A helical glutamate lay at the centre of this site on a DNA-binding XRE family transcriptional regulator from Bacteroidota, where both chains of an antibody Fv converged on it. All structures and binding outcomes here were predicted by computer from a model's assessment of the interface, and none was measured.

Target: MQKERYDTFLKTVGNNVRSIRIEKGLTMEALANEAEIEYRQLGRIERGEVNTTIVSLLKIANVLEVNVSTFLLS

Starting Fv: VH: QVQLVQSGAEVKKPGSSVKVSCKASGYTFTSLVISWVRQAPGQGLEYLGYINIKYGITNYNDKFKGRVTITADKSTSTAYMELSSLRSEDTAVYYCARLFFTVNGDYDDVWGQGTMVTVSS VL: DVVMTQSPLSLPVTLGQPASISCRSSQSLLFNGENEFFYWFQQRPGQSPRRLIYKVSNRDSGVPDRFSGSGSGTDFTLKISRVEAEDVGVYYCMQLLENTVTFGQGTKLEIK

Folding the sequences together gives this model.
Amino acid sequence: MQKERYDTFLKTVGNNVRSIRIEKGLTMEALANEAEIEYRQLGRIERGEVNTTIVSLLKIANVLEVNVSTFLLS
Amino acid sequence: QVQLVQSGAEVKKPGSSVKVSCKASGYTFTSLVISWVRQAPGQGLEYLGYINIKYGITNYNDKFKGRVTITADKSTSTAYMELSSLRSEDTAVYYCARLFFTVNGDYDDVWGQGTMVTVSS
Amino acid sequence: DVVMTQSPLSLPVTLGQPASISCRSSQSLLFNGENEFFYWFQQRPGQSPRRLIYKVSNRDSGVPDRFSGSGSGTDFTLKISRVEAEDVGVYYCMQLLENTVTFGQGTKLEIK
Repeated sequence: MQKERYDTFLKTVGNNVRSIRIEKGLTMEALANEAEIEYRQLGRIERGEVNTTIVSLLKIANVLEVNVSTFLLS
Repeated sequence: QVQLVQSGAEVKKPGSSVKVSCKASGYTFTSLVISWVRQAPGQGLEYLGYINIKYGITNYNDKFKGRVTITADKSTSTAYMELSSLRSEDTAVYYCARLFFTVNGDYDDVWGQGTMVTVSS
Repeated sequence: DVVMTQSPLSLPVTLGQPASISCRSSQSLLFNGENEFFYWFQQRPGQSPRRLIYKVSNRDSGVPDRFSGSGSGTDFTLKISRVEAEDVGVYYCMQLLENTVTFGQGTKLEIK
């Protein structure tokens, strides 16, 4: 129950990052480079496979020009 | 409110190039993703590509095999689409548009008025 | 490449009656179990296109509630509950997957 809730939240965050990235016209490579995040780590974030840091999300939000809280909403 | 105003109609010969401009106003230009879409007479919409203005990142429809180049001039708030090695099949209305800039569904799409490009001998 | 196939290509409808347009994607548009970067556009005669529906089912601002979108994965539908004269035009589905954009071939809606 609690593990599934955490995994669901990470998928929600990942989906939000990916959706906004694609709508802003950035490839994963471009976003990773501009946000200074490792390419494979960005992949894990988008797939909801990692409990990433708030700072990592903030770096991504800055490149995408959105408030970081946007990633946390369902 | 955002407006996209395009350059005027063009008549071109096969083998030449055309460059269509798209001037943006009413919004921060560097925050835009500008798409280019064409429509041959009586036909459907065909996507050419886009540019993310802030980072200069472009993406093109592979169908055009390097014939299309999309650029932007931040100082004039103008995007450009250049199509080279023109063929009669390239006769179409060419649109610039902001299609994707939606955060929580708050932004409407914006289309230029279209630019007719006619390719004939 | 993702191919978007619309059905029907021509849709004559009597005023006040419902209309339904289908769009099928050659690849699933799901990511993490979530639907799809999928859109519907309307092009009225003599006008530039206009977005109606974003992310499968969300109506854009000013789009009447008689328009609804649904679907998942590879199969998507646009419905108009009661067709009005102003609904005449061509309807396009569009996908945005991995930064690749593809339109369907269009469905021309006409009043009988």

Numbering ran sequentially along each chain. Binder residues are labelled heavy or light, and all others belong to the target. The central glutamate, Glu23, initially lay against heavy Phe100, accepted hydrogen bonds from heavy Thr102 and light Tyr39, and formed a salt bridge with light Lys55. Each round was compared with the reference, the best design up to that point.

## Round 1

Light glutamate 34, which only grazed target Asn15 from CDR-L1, was changed to glycine. The variant was expected to be a stronger binder and became the reference.

Glycine added no contact, but nearby light Asn32 rearranged its hydrogen bonds to reach Lys11, Asn15 and the Arg47 backbone, while light Phe31 left Glu46 and Arg47. Glycine's flexibility may have let the loop settle more favorably.

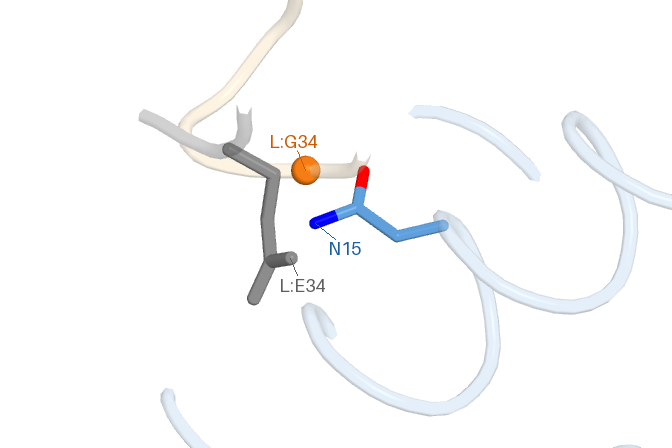
Light glutamate 34 to glycine beside target Asn15, with the old side chain gray, the new residue orange and the target blue. Only one of the repeated predictions is pictured each time, with dashes for its possible hydrogen bonds; the description keeps to bonds found in a majority of the models.

## Round 2

Heavy lysine 54, salt-bridged to target Glu65, was changed to arginine. Predicted affinity stayed about the same, and the reference stood. Arginine preserved both the bridge and the packing against Glu65, suggesting that either positive side chain would serve.

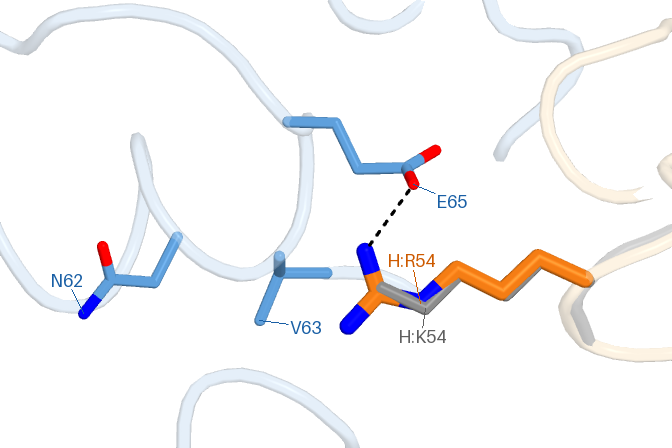
Heavy lysine 54 to arginine, with target Asn62, Val63 and Glu65.

## Round 3

Light phenylalanine 37 to tyrosine was combined with light glutamate 98 to methionine. The phenylalanine had rested on target Ser19, Ile22 and Glu23, and the glutamate had formed salt bridges with Arg18 and Arg21. By the model, this variant was far less likely to bind, and it was dropped.

Tyrosine hydrogen-bonded to Ser19 but no longer covered Glu23, and methionine gave up both bridges. Either change could have been responsible.

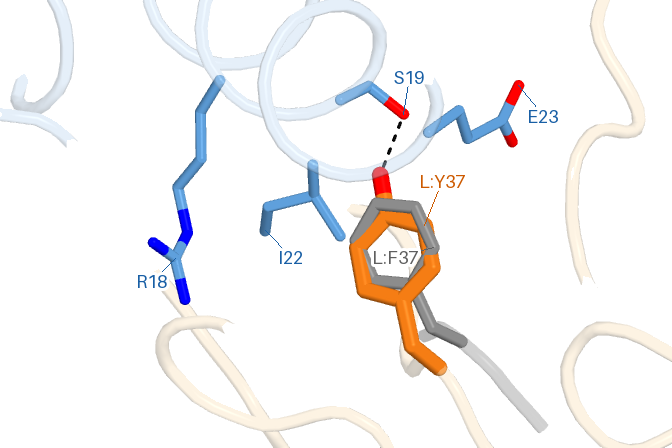
Light phenylalanine 37 to tyrosine, with target Arg18, Ser19, Ile22 and Glu23.

## Round 4

Heavy serine 31, at the fringe of target Glu65, and heavy phenylalanine 100, against Glu23, were both changed to histidine. The pair was expected to reduce affinity and was not kept.

Each histidine roughly reproduced its predecessor's contact, and light Asn99 gained a hydrogen bond to the Leu26 backbone. The contacts therefore did not explain the decline.

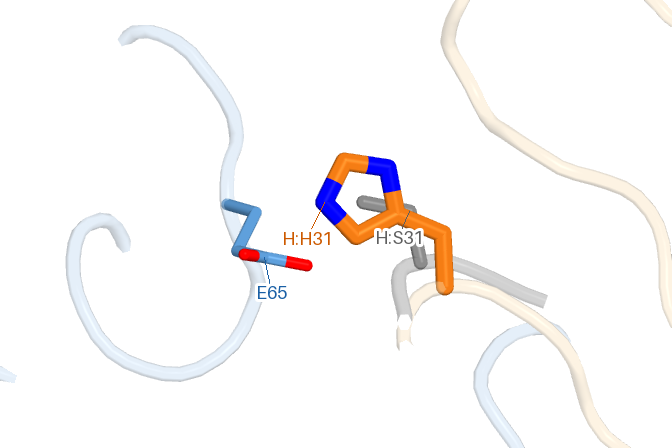
Heavy serine 31 to histidine, near target Glu65.

## Round 5

The substitutions were heavy phenylalanine 100 to asparagine and light phenylalanine 31 to histidine, replacing rings that lay on target Glu23 and Arg18, respectively. A much weaker binder was expected, so the reference remained.

Histidine held on to Arg18 and hydrogen-bonded to the Glu46 backbone, but asparagine found no stable contact. Heavy Val33 also parted from Lys24, and light Asn32 from Lys11. Uncovering Glu23 was a plausible cause, although the pairing did not isolate it.

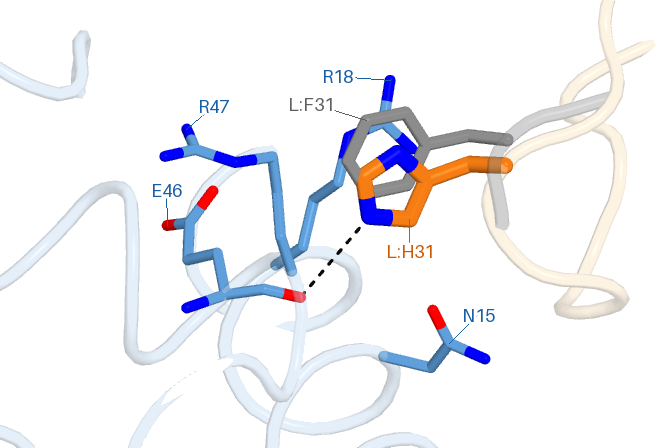
Light phenylalanine 31 to histidine, among target Asn15, Arg18, Glu46 and Arg47.

## Round 6

Heavy isoleucine 53 to proline came with light phenylalanine 38 to leucine. Neither original residue touched the target consistently. Together the substitutions were expected to enhance affinity, and both entered the reference.

The new residues also stayed off the target. Elsewhere, hydrogen bonds formed between the heavy Ser31 backbone and Lys24 and between heavy Thr102 and Glu23, while heavy Ile57 left Ala30 and light Asn32 lost its bond to Lys11. An indirect effect on loop shape seemed likely, but neither substitution could be credited alone.

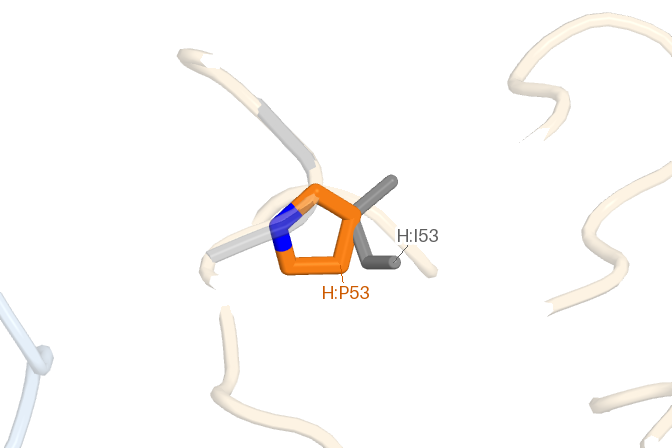
Heavy isoleucine 53 to proline, with no target residue near enough to draw.

## Round 7

This round changed heavy serine 31 to threonine and heavy tyrosine 55 to phenylalanine. The serine had hydrogen-bonded to target Lys24 and Glu65, and the tyrosine had covered Leu26, Glu34 and Val63 while bonding to the Val63 backbone. The model found the variant about as likely to bind, and neither substitution was retained.

Threonine kept only the backbone bond to Lys24. Phenylalanine preserved the ring's packing, and heavy Lys54 took over the bond to Val63, so the tyrosine hydroxyl appeared dispensable.

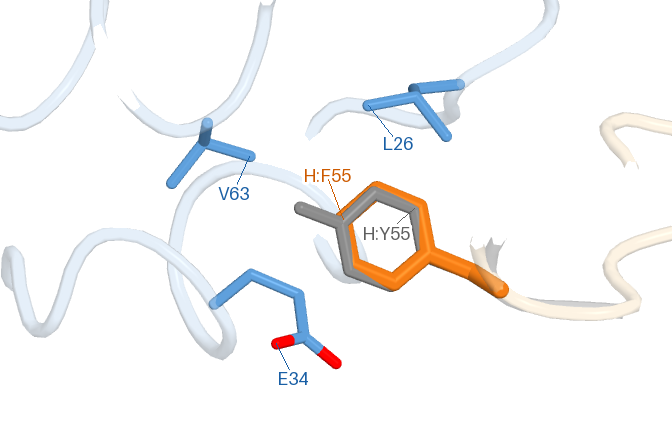
Heavy tyrosine 55 to phenylalanine, with target Leu26, Glu34 and Val63.

## Round 8

Heavy valine 103 in CDR-H3, which skimmed target Ile20, Glu23 and Thr70, was changed to isoleucine. No appreciable change in affinity was expected, and valine stayed. Isoleucine merely brushed Glu23 and Val66, so its extra carbon probably buried little additional surface.

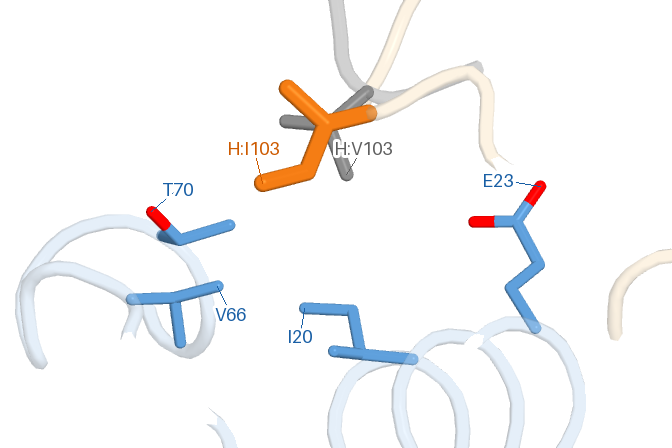
Heavy valine 103 to isoleucine, near target Ile20, Glu23, Val66 and Thr70.

## Round 9

Heavy tyrosine 55 to leucine was paired with light phenylalanine 31 to tyrosine. The former position faced target Leu26, Glu34 and Val63, and the latter Arg18 and Arg47. The result was expected to be a comparable binder and did not replace the reference.

Leucine still met Leu26 and Glu34, and the new tyrosine still met Arg18. Heavy Lys54 again bonded to the Val63 backbone, and heavy Val103 reached Ile20. Hydrophobic bulk at heavy position 55 thus seemed sufficient without a ring.

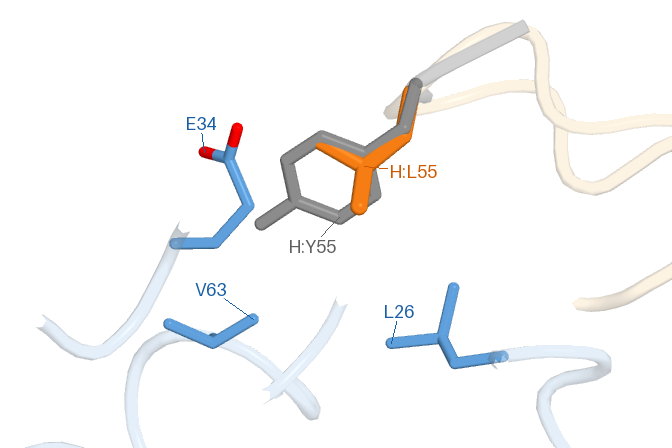
Heavy tyrosine 55 to leucine, with target Leu26, Glu34 and Val63.

## Round 10

Light glycine 34, marginally touching target Asn15, was changed to aspartate, and light glutamate 98, bridged to Arg18 and Arg21, to glutamine. The modelled likelihood of binding was essentially unchanged, and the reference held.

Aspartate stayed peripheral and glutamine lost the bridges. Some hydrogen bonds to the target backbone also disappeared, perhaps offset by new packing against Asn15, Lys24 and Glu46. The bridges therefore looked nonessential, hinting that their loss alone did not account for round 3.

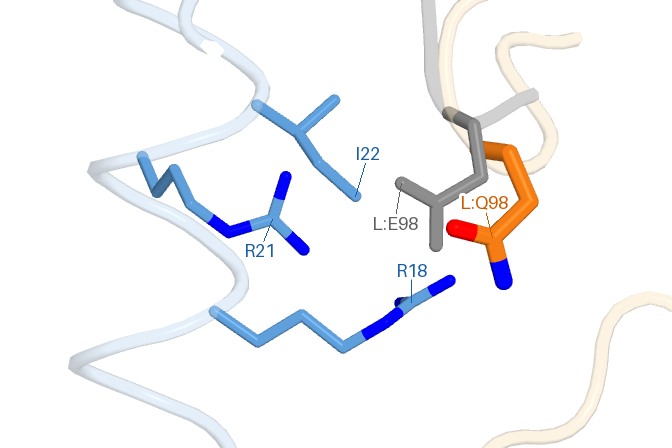
Light glutamate 98 to glutamine, beside target Arg18, Arg21 and Ile22.

## Round 11

Heavy serine 31 to isoleucine accompanied heavy asparagine 52 to glutamate. Both original residues had hydrogen-bonded to target Lys24, and the serine also to Glu65. The combination was expected to reduce affinity sharply and was discarded.

The Fv docked differently, with isoleucine at Thr27 and Ala30 and glutamate salt-bridged to Arg21 while contacting Thr27 and Met28. Larger side chains may not have fitted the original polar network, though their separate effects were unresolved.

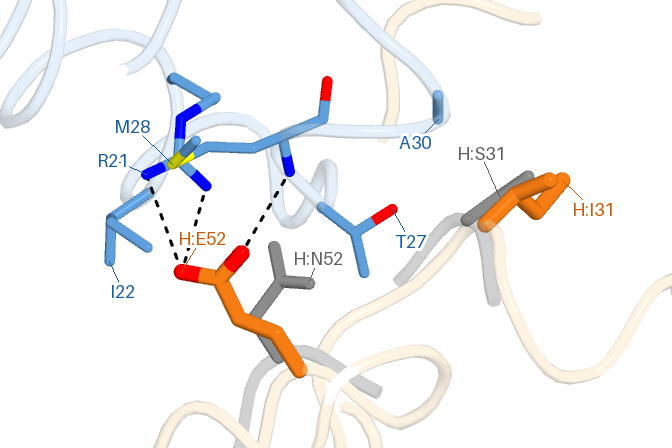
Heavy asparagine 52 to glutamate and heavy serine 31 to isoleucine, with the old binder overlaid on the new pose near target Arg21, Ile22, Thr27, Met28 and Ala30.

## Round 12

Heavy phenylalanine 101, lying on target Glu23 and Lys24, was changed to aspartate, and light asparagine 99, loosely beside Gly25, Leu26 and Thr27, to leucine. Expected affinity remained similar, and neither was carried forward.

Aspartate scarcely reached Glu23, whereas leucine settled against Ile22, Gly25 and Thr27. Packing gained by one chain may have balanced packing lost by the other.

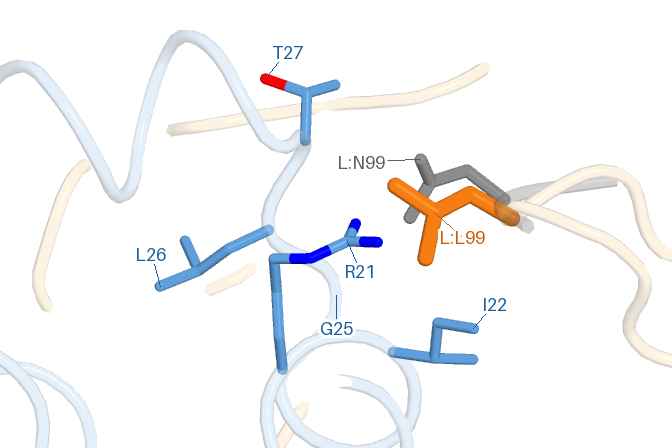
Light asparagine 99 to leucine, with target Arg21, Ile22, Gly25, Leu26 and Thr27.

## Round 13

Heavy tyrosine 55, still covering target Leu26, Glu34 and Val63, was changed to glutamate. The model judged binding far less likely, and tyrosine was retained.

Glutamate lost that packing and placed a negative charge near Glu34, and several contacts with Glu23 and Lys24 fell away elsewhere. Since variants carrying phenylalanine or leucine had been tolerated, charge repulsion and lost hydrophobic cover were the likely causes.

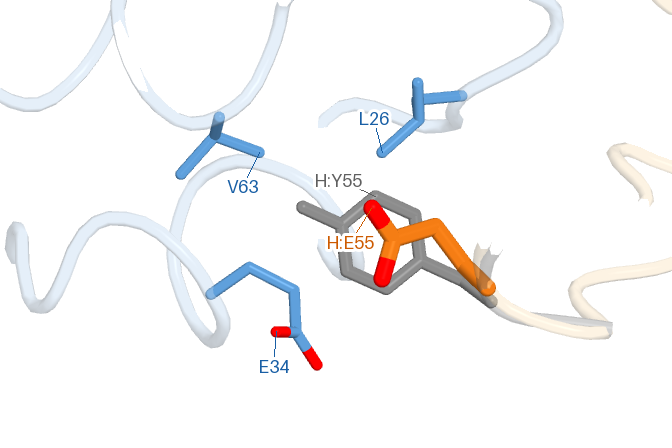
Heavy tyrosine 55 to glutamate, with target Leu26, Glu34 and Val63.

## Round 14

Light phenylalanine 37, seated on target Ser19, Ile22 and Glu23, was changed to leucine. This substitution was expected to enhance affinity and joined the reference.

Leucine kept the same partners, while light Asn35 engaged Asn15 and light Phe31 regained Glu46. The heavy chain lost some packing at Glu65 and its hydrogen bonds to the Gly25 and Val63 backbones. A smaller hydrophobic residue may have let CDR-L1 sit closer to the helix, which would also fit the decline of the tyrosine-containing variant in round 3.

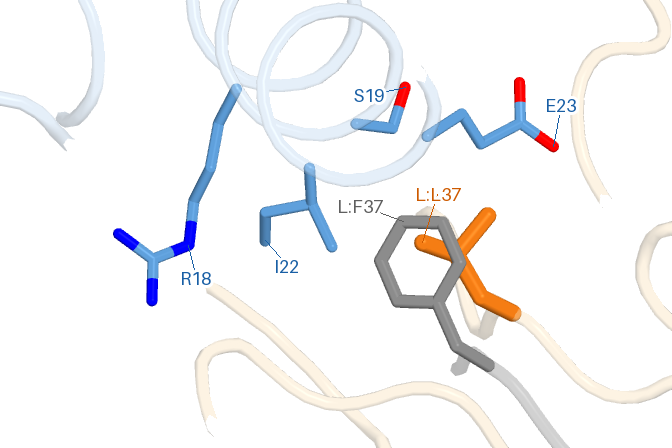
Light phenylalanine 37 to leucine, with target Arg18, Ser19, Ile22 and Glu23.

## Round 15

Heavy phenylalanine 100, against target Glu23, was changed to histidine, this time alone. The variant was expected to be a much weaker binder and was set aside.

Histidine hardly touched Glu23, and light Lys55 lost its salt bridge there. Heavy Val33 left Lys24, and light Asn35 lost a hydrogen bond to Asn16. Together with rounds 4 and 5, this suggested that a large nonpolar ring supported the central contacts better than smaller polar side chains did.

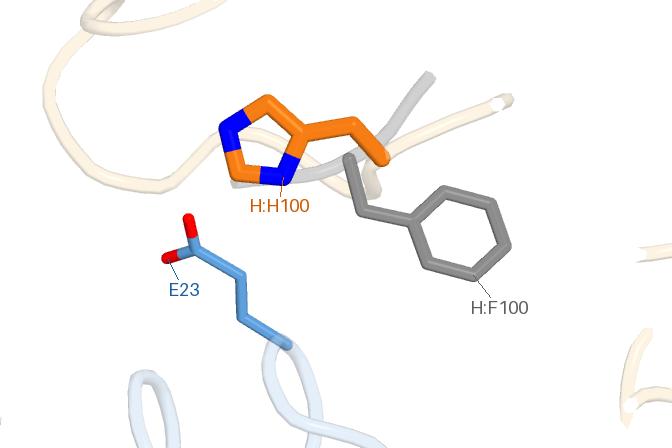
Heavy phenylalanine 100 to histidine, beside target Glu23.

## The resulting design and the site's preferences

The round 14 variant ranked highest and was expected to be a far stronger binder than the starting Fv, with a confidently predicted interface. It carried heavy isoleucine 53 to proline, light glutamate 34 to glycine, and light phenylalanines 37 and 38 to leucine.

Final Fv: VH: QVQLVQSGAEVKKPGSSVKVSCKASGYTFTSLVISWVRQAPGQGLEYLGYINPKYGITNYNDKFKGRVTITADKSTSTAYMELSSLRSEDTAVYYCARLFFTVNGDYDDVWGQGTMVTVSS VL: DVVMTQSPLSLPVTLGQPASISCRSSQSLLFNGGNELLYWFQQRPGQSPRRLIYKVSNRDSGVPDRFSGSGSGTDFTLKISRVEAEDVGVYYCMQLLENTVTFGQGTKLEIK

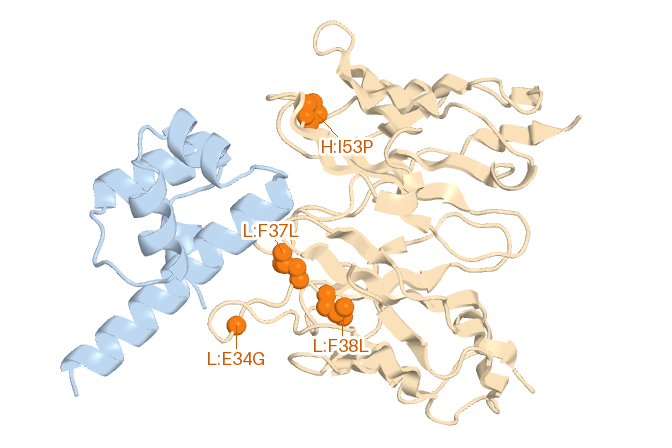
The whole complex, with the target pale blue, the binder pale orange and side chains differing from the start as orange spheres.

The predictions favored enclosing target Glu23 with a nonpolar ring at heavy 100, a hydrogen-bond donor at light 39 and a positive charge at light 55. Beside it, leucine was preferred to phenylalanine at light 37. Heavy 55 suited a hydrophobic side chain, aromatic or aliphatic, over Leu26 and Glu34, while heavy 54 accepted lysine or arginine opposite Glu65. Small polar residues at heavy 31 and 52 suited the surroundings of Lys24. Positions with little direct contact also counted, as the model favored light Gly34 and the pair of heavy Pro53 and light Leu38.

The predictions argued against smaller polar residues at heavy 100 and a negative charge at heavy 55. They also disfavored heavy Ile31 with heavy Glu52, and light Tyr37 with light Met98, each tested only as a pair.